# A nanobody against an exo-alpha-sialidase

The target was an exo-alpha-sialidase from Actinomycetota, possibly a single domain of it. Its site combined a valine-rich strand with neighbouring loops bearing leucines and acidic side chains.

Target sequence: MTRAFVGCDLGTVEIDLDDEEVVAVVDEPLERSPPPTVDLPLVVAADAHGSTVVAVVDRRPPLVVSHDGGATWREAGAGLPRGVDVAISPDHPDLVLFATEERLHLSRDGGRFWHALAVELPGIAAVSFVA

Starting nanobody: QVQLVESGGGLVQVGGSLRLSCVVSGSDIDLKLMGWYRQAPGKRREMVADIFKNDFTSYAGSVKGRFTISRDNAKKTSYLQMNNVKPEDTGVYYCRLVSRRRYWGQGTQVTVSS

Here is the predicted structure of the unmutated complex.
């Protein structure tokens, strides 16, 4: 059972990603680990797992992905709007969650294809796979 | 104990309208998220609409423009106004409350007839 945590105007929202369902809303803010350092212009947020780095950049397409530790990059998320955060599941590294201010987009293949979650949330600022 | 009681289900003609209500009773609870799910025979339970404490709303794509969720915080009630109903809207509709955990109603049947 894979859970994600979303920091937003409502506090922290917990989502069951298997059912894509909100399961809890609490007043506490979402605490996050420091992001990895990414040597690219316009970086808004990033996460890394092994040699895979995913970064949100302040443009469209809004994502870039590296599989060689940041040496080379490919664009990802064609058609998606500008985002605020990204997280890679530590247990399932092909599982990547990308957030805009009101929408969540999930990839199950390491950032190649993206699916919008049905739930919309106000003022999303952060996402995590860790509480 | 917290209880969620749905009402307003029943038979409705294709193209018609129906209003579902859900009353939350019991002890003091923060009504952070109230919503409606539905389940058709042989299908997984699916989200229909959510309304948050600040009145922000979210809808499944299949019901946008046809269904409207609202809430009355004083009455601890959420409402689902179903307009222009279609045969695929047939199912059991469950009221939902989310706070530190989830609470579900027992469901109310909605049947759309031609």
């Amino acid at each position: 059972m894979t859970r994600a945590f979303v920091g937003c105007d409502l506090g922290t929202v917990e989502i069951d990603l298997d059912d894509e369902e909100v399961v809890a809303v609490v007043d506490e803010p979402l605490e996050r680990s420091p992001p990895p350092t990414v040597d690219l212009p316009l970086v808004v947020a990033a996460d890394a797992h092994g040699s895979t780095v995913v970064a949100v950049v302040d443009r469209r397409p809004p994502l870039v992905v590296s599989h060689d530790g940041g040496a080379t990059w490919r664009e990802a998320g064609a058609g998606l709007p500008r985002g605020v955060d990204v997280a890679i599941s530590p247990d399932h590294p092909d599982l990547v969650l990308f957030a805009t201010e009101e929408r969540l987009h999930l990839s199950r293949d390491g950032g190649r294809f993206w699916h919008a979650l049905a739930v919309e949330l106000p003022g999303i600022a952060a996402v995590s796979f860790v509480a | 104990q917290v209880q969620l009681v749905e009402s307003g289900g029943g038979l409705v003609q294709v193209g018609g309208s129906l209003r579902l209500s859900c009353v939350v009773s019991g002890s003091d609870i923060d009504l952070k998220l109230m919503g409606w799910y539905r389940q058709a025979p042989g299908k997984r339970r699916e989200m229909v609409a959510d309304i948050f404490k600040n009145d922000f709303t979210s809808y499944a794509g299949s019901v946008k423009g046809r269904f409207t969720i609202s809430r009355d915080n004083a009455k601890k009630t959420s409402y689902l106004q179903m307009n222009n109903v279609k045969p695929e809207d047939t199912g059991v509709y469950y009221c939902r409350l989310v706070s530190r955990r989830r609470y579900w109603g027992q469901g109310t049947q909605v049947t759309v007839s031609s």

Structures and outcomes alike were computed: a prediction, not an assay, settled each comparison. A script made substitutions in the template, the best design so far. Numbering is sequential along each chain, and residues belong to the nanobody unless marked as the target's.

## CDR3 and the target strand

What p.Arg96Leu + p.Val98Thr + p.Arg100Tyr did to predicted binding was weaken it greatly. In CDR3, Arg96 had hydrogen-bonded to the backbone of target Val22, Val98 had rested against target Val22, Val23 and Ala24, and Arg100 had formed a salt bridge with target Glu28. The variant could not be placed reliably. Removing two positive charges beside an acidic surface and making a nonpolar contact more polar could each have contributed.

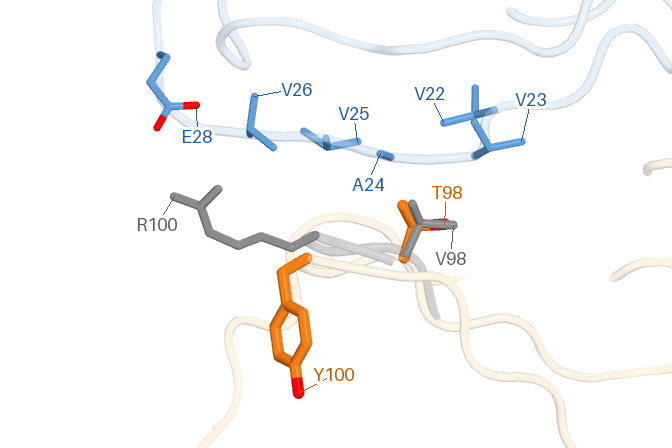
The p.Arg100Tyr + p.Val98Thr substitutions laid onto the template's pose beside target Val22 to Val26 and Glu28, with old side chains gray, new ones orange and the target blue. These views use one predicted model apiece and draw its polar contacts as dashes; the text counts only contacts that most of the models share.

## CDR2 and the target loops

For p.Leu33Met + p.Asn54Thr + p.Phe56Asn, predicted affinity fell steeply. Leu33 in CDR1 had touched target Val22, while Asn54 in CDR2 had only grazed the target. Phe56 had lain across target Glu102, Glu120, Leu121 and Pro122, a surface that a small, polar asparagine probably could not cover, though no dependable complex emerged to confirm this.

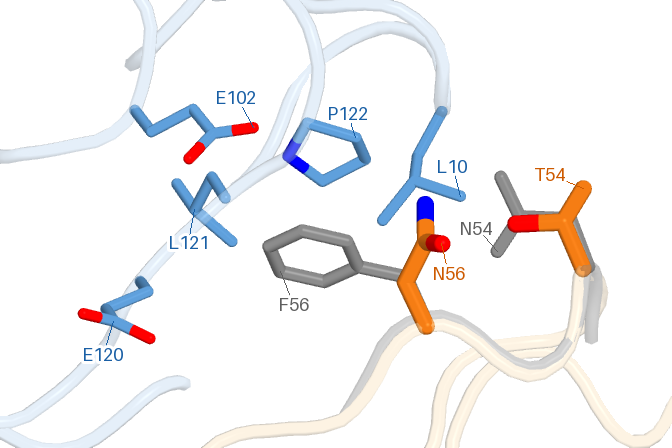
The p.Phe56Asn + p.Asn54Thr substitutions overlaid on the template's pose near target Leu10, Glu102 and Glu120 to Pro122.

Next came p.Phe52His + p.Ser58His, which badly hurt modelled binding. In CDR2, Phe52 had packed against target Leu10 and Leu121, and Ser58 had hydrogen-bonded to the backbone of target Glu120. The new arrangement was uncertain, but a polar imidazole seemed a poorer partner for two leucines than a phenyl ring.

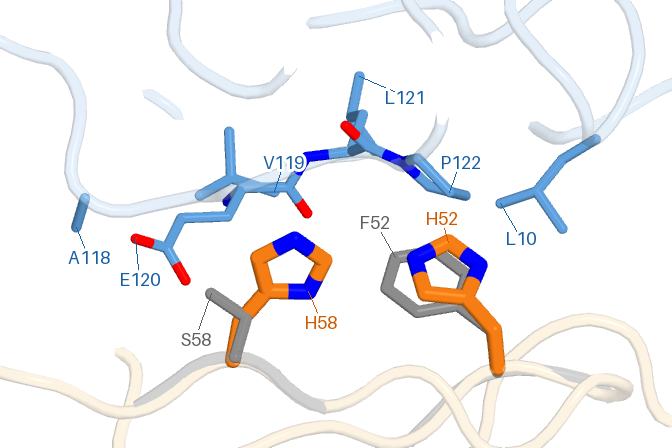
The p.Ser58His + p.Phe52His substitutions on the template's pose, with target Leu10 and Ala118 to Pro122.

## Where CDR2 and CDR3 flank the site

The p.Asn54Glu + p.Arg96Glu + p.Ser99Leu form was predicted to grip far less tightly. Its position was unresolved. Two new carboxylates, one replacing the hydrogen-bond donor Arg96, may have been repelled by the acidic site. Ser99 in CDR3 had paired backbone to backbone with target Val25, a bond leucine could in principle keep, so any cost there was less obvious.

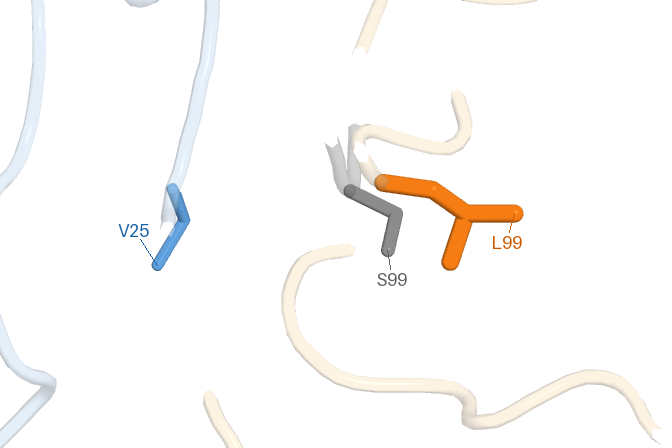
The p.Ser99Leu substitution superposed on the template's pose beside target Val25.

Given p.Phe52Ser + p.Ser58Val + p.Ser99Phe, binding was expected to be much diminished. Serine would leave little of Phe52's contact with the target leucines, valine lacked Ser58's hydroxyl, and a ring at 99 might crowd the backbone pairing. Without a trustworthy complex these remained guesses, and the starting nanobody stayed the template.

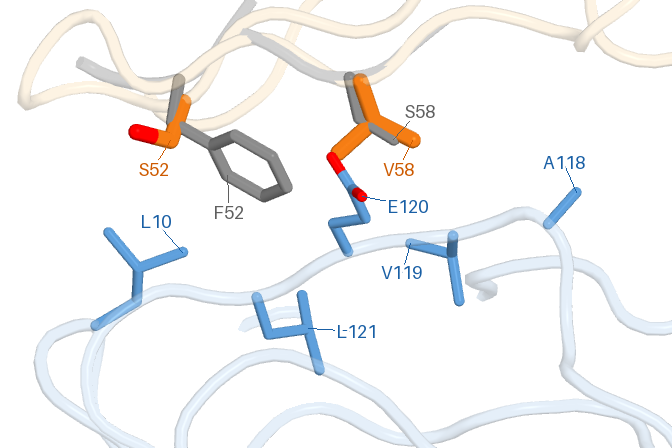
The p.Ser58Val + p.Phe52Ser substitutions on the template's pose, with target Leu10 and Ala118 to Leu121.

The bottom line on p.Lys53Arg + p.Phe56Tyr + p.Ser58Leu was improved predicted binding, and all three were carried forward. Tyr56 kept the ring against target Glu120, Leu121 and Pro122, met target Leu10 in place of Glu102, and hydrogen-bonded to the backbone of target Glu120. Leu58 gave up serine's bond to that backbone but still leaned on the residue. Neither side chain at 53 made a steady contact. Elsewhere, Lys32 reached target Val26 and Phe52 lost target Leu121. Tyrosine's combination of packing and hydrogen bonding was a plausible benefit, though it was not tested alone.

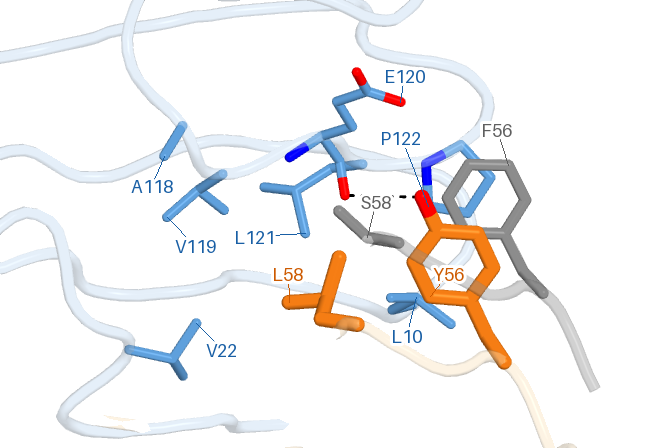
The p.Phe56Tyr + p.Ser58Leu substitutions with target Leu10, Val22 and Ala118 to Pro122.

The computed effect of p.Phe52Tyr + p.Ser99Tyr was to weaken binding sharply. Phe52 had sat against target Leu10 and Val25, and Ser99 had paired with the latter's backbone. No convincing placement remained. A hydroxyl among nonpolar side chains, or extra bulk at 99, might have been responsible.

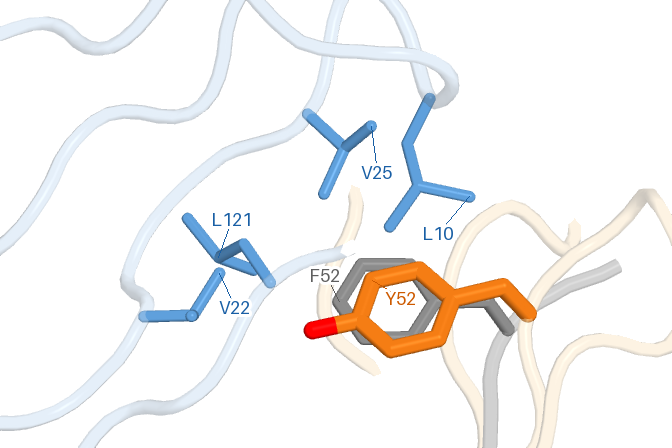
The p.Phe52Tyr substitution among target Leu10, Val22, Val25 and Leu121.

## CDR1 and the rim

For p.Lys32Leu + p.Leu58Ser, modelled affinity dropped far below the template's. Lys32 in CDR1 had lain along target Val25 and Val26 and formed a salt bridge with target Asp27, while Leu58 had covered target Glu120. The variant's geometry was unreliable. Perhaps position 32 preferred a polar group, or serine supplied too little packing at 58.

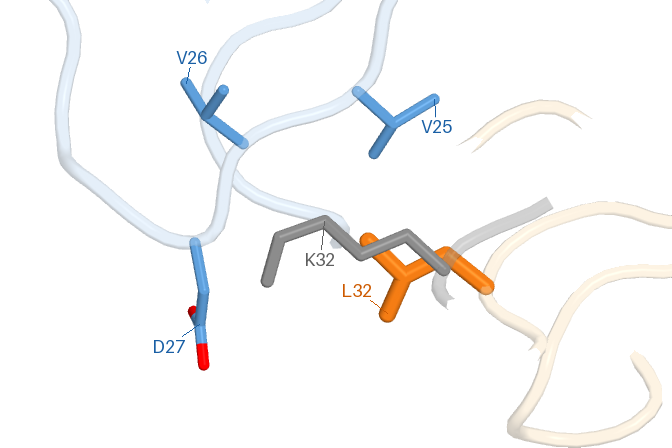
The p.Lys32Leu substitution beside target Val25, Val26 and Asp27.

Then came p.Lys32Asn + p.Asn54Tyr, which helped predicted binding and became the template. Asn32 gave up the salt bridge but touched target Val25 and hydrogen-bonded to its backbone. Tyr54 only brushed target Asp9 and Leu10. Arg53 now bonded to the backbone of target Leu10 and contacted target Asp27, framework Arg45 paired with target Glu21, and Asp30 no longer sat near the like charge of target Asp27. The gain may have come from this wider adjustment.

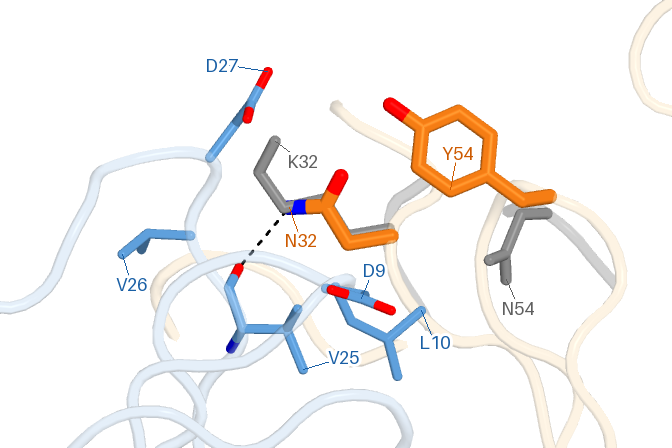
The p.Lys32Asn + p.Asn54Tyr substitutions with target Asp9, Leu10 and Val25 to Asp27.

The p.Asp30Gly + p.Arg101Glu form was predicted to grip more tightly, and both substitutions were kept. Position 30 in CDR1 had no steady contact before or after, and position 101 in CDR3 merely skimmed target Val23 either way. Phe52 gained target Val22, Arg53 shifted its packing from target Asp27 to Leu10, and Asn32 let go of target Val25. These contacts did not clearly explain the improvement.

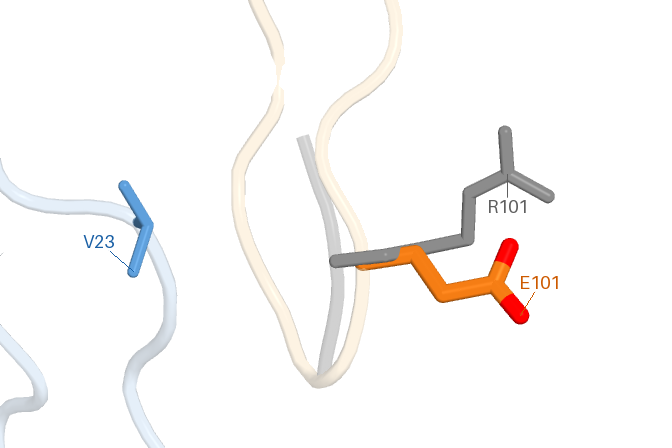
The p.Arg101Glu substitution beside target Val23.

## The hydrophobic patch and its charged border

With p.Phe52Leu + p.Leu58Gly, expected binding was greatly diminished. Phe52 had by now spanned target Leu10, Val22, Val25 and Leu121, with Leu58 against target Glu120. Both replacements were smaller, so lost packing was a reasonable inference, although the variant had no well-defined pose.

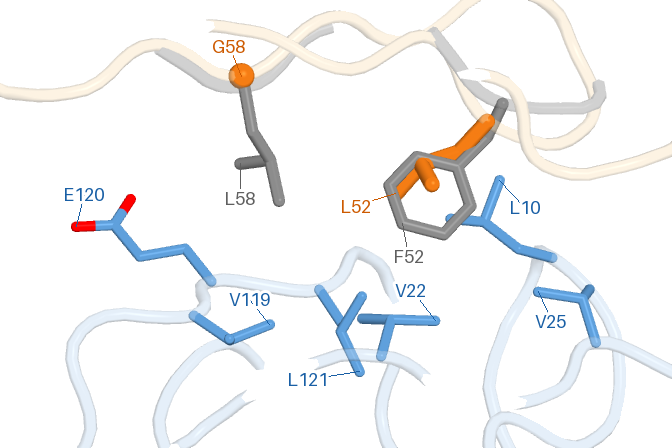
The p.Phe52Leu + p.Leu58Gly substitutions laid onto the template's pose near target Leu10, Val22, Val25 and Val119 to Leu121.

The verdict on p.Tyr54Arg + p.Leu58Tyr + p.Arg102Ile was much poorer predicted binding. Tyr54 had been peripheral, but Arg102 in CDR3 had touched target Val23 and paired with target Glu21, despite the nearby target Arg3. Losing that salt bridge may have outweighed any relief from repulsion, or tyrosine may have fitted poorly against target Glu120. The complex was too uncertain to tell.

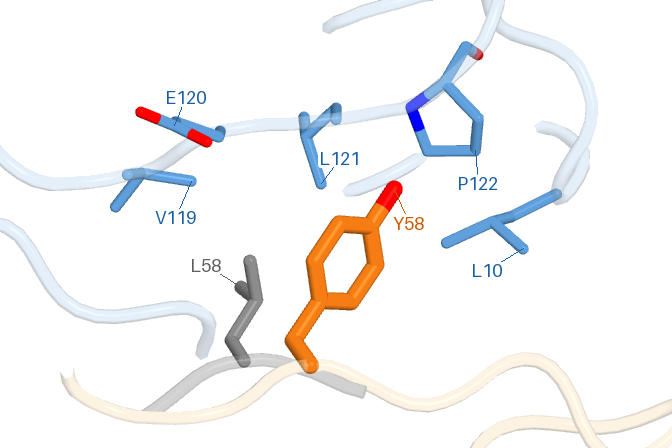
The p.Leu58Tyr substitution with target Leu10 and Val119 to Pro122.

What p.Tyr54Trp + p.Arg96Lys + p.Ser99Gln did to modelled binding was weaken it severely. Arg96 had engaged both the carboxylate of target Glu21 and the backbone of target Val22. Lysine kept the charge but perhaps could not bridge both as a guanidinium could. With no reliable pose, the larger side chains at peripheral 54 and backbone-paired 99 remained suspects too.

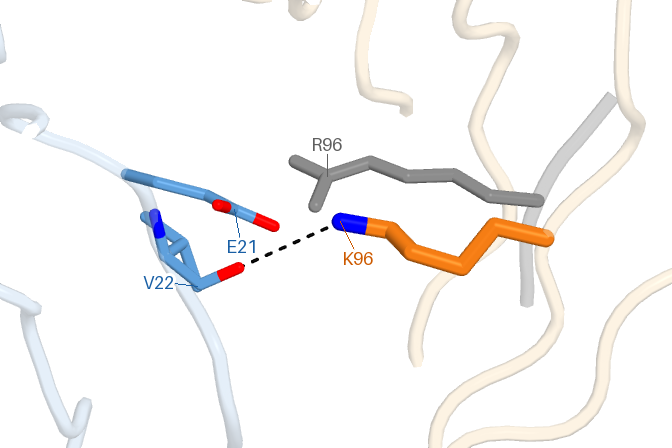
The p.Arg96Lys substitution beside target Glu21 and Val22.

For p.Phe52Thr + p.Tyr56Phe, computed affinity fell a long way. Threonine probably could not span the target's leucines and valines as Phe52 had, and phenylalanine lacked the hydroxyl with which Tyr56 presumably held the backbone of target Glu120. The new contacts could not be established.

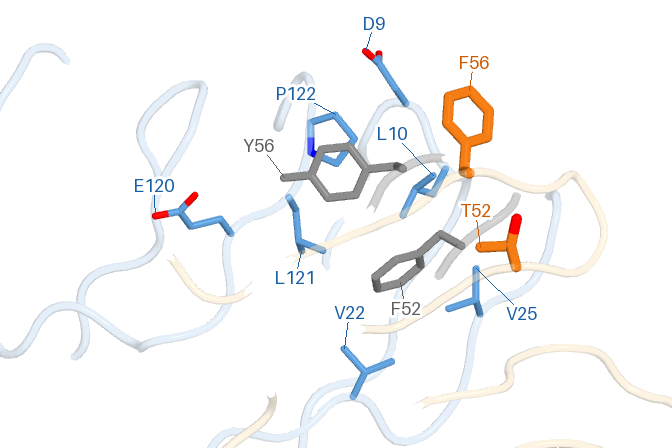
The p.Tyr56Phe + p.Phe52Thr substitutions with target Leu10, Val22, Val25 and Glu120 to Pro122.

Next came p.Arg53Lys + p.Tyr56Phe + p.Leu58Ser, which hurt predicted binding greatly. Lys53 reproduced arginine's contacts with target Leu10 and its salt bridge to target Asp27. Phe56 gained target Leu121 but lost target Leu10 and the backbone bond to target Glu120. Ser58 bonded to that backbone instead, without leucine's packing, and Asn32 regained target Val25. Reversing the three earlier CDR2 substitutions supported their value as a set, with the contacts pointing more to 56 and 58 than to 53.

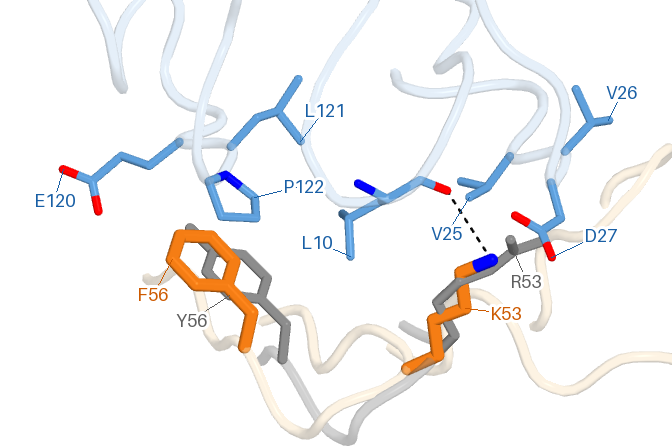
The p.Tyr56Phe + p.Arg53Lys substitutions with target Leu10, Val25 to Asp27 and Glu120 to Pro122.

## The interface as a whole

The best design carried p.Asp30Gly + p.Lys32Asn + p.Lys53Arg + p.Asn54Tyr + p.Phe56Tyr + p.Ser58Leu + p.Arg101Glu. It was predicted to bind far better than the start, with a confidently modelled interface.

Its sequence: QVQLVESGGGLVQVGGSLRLSCVVSGSDIGLNLMGWYRQAPGKRREMVADIFRYDYTLYAGSVKGRFTISRDNAKKTSYLQMNNVKPEDTGVYYCRLVSRERYWGQGTQVTVSS

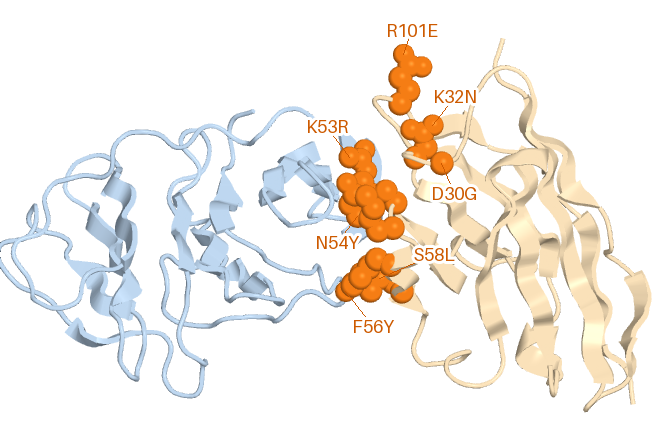
The whole final complex, with the target pale blue, the nanobody pale orange and side chains that differ from the start as orange spheres.

The predictions favored a nonpolar centre: Phe52 against the target's leucines and valines, Leu33 and Val98 along its strand, and Leu58 on target Glu120. They favored hydrogen bonds to the target backbone from Arg53, Arg96, the aromatic Tyr56 and the main chain of a small Ser99. Around these, positive side chains met target acids: Arg44 with target Asp19, Arg53 with target Asp27, Arg96 and Arg102 with target Glu21, and Arg100 with target Glu28.

Because substitutions always came in groups, the warnings for individual positions remained inferences. The predictions favored keeping phenylalanine at 52 and the Tyr56 and Leu58 pair, while avoiding bulk at 99 and the loss of the salt-bridging CDR3 arginines. They left more room for change at rim positions 30, 32, 54 and 101.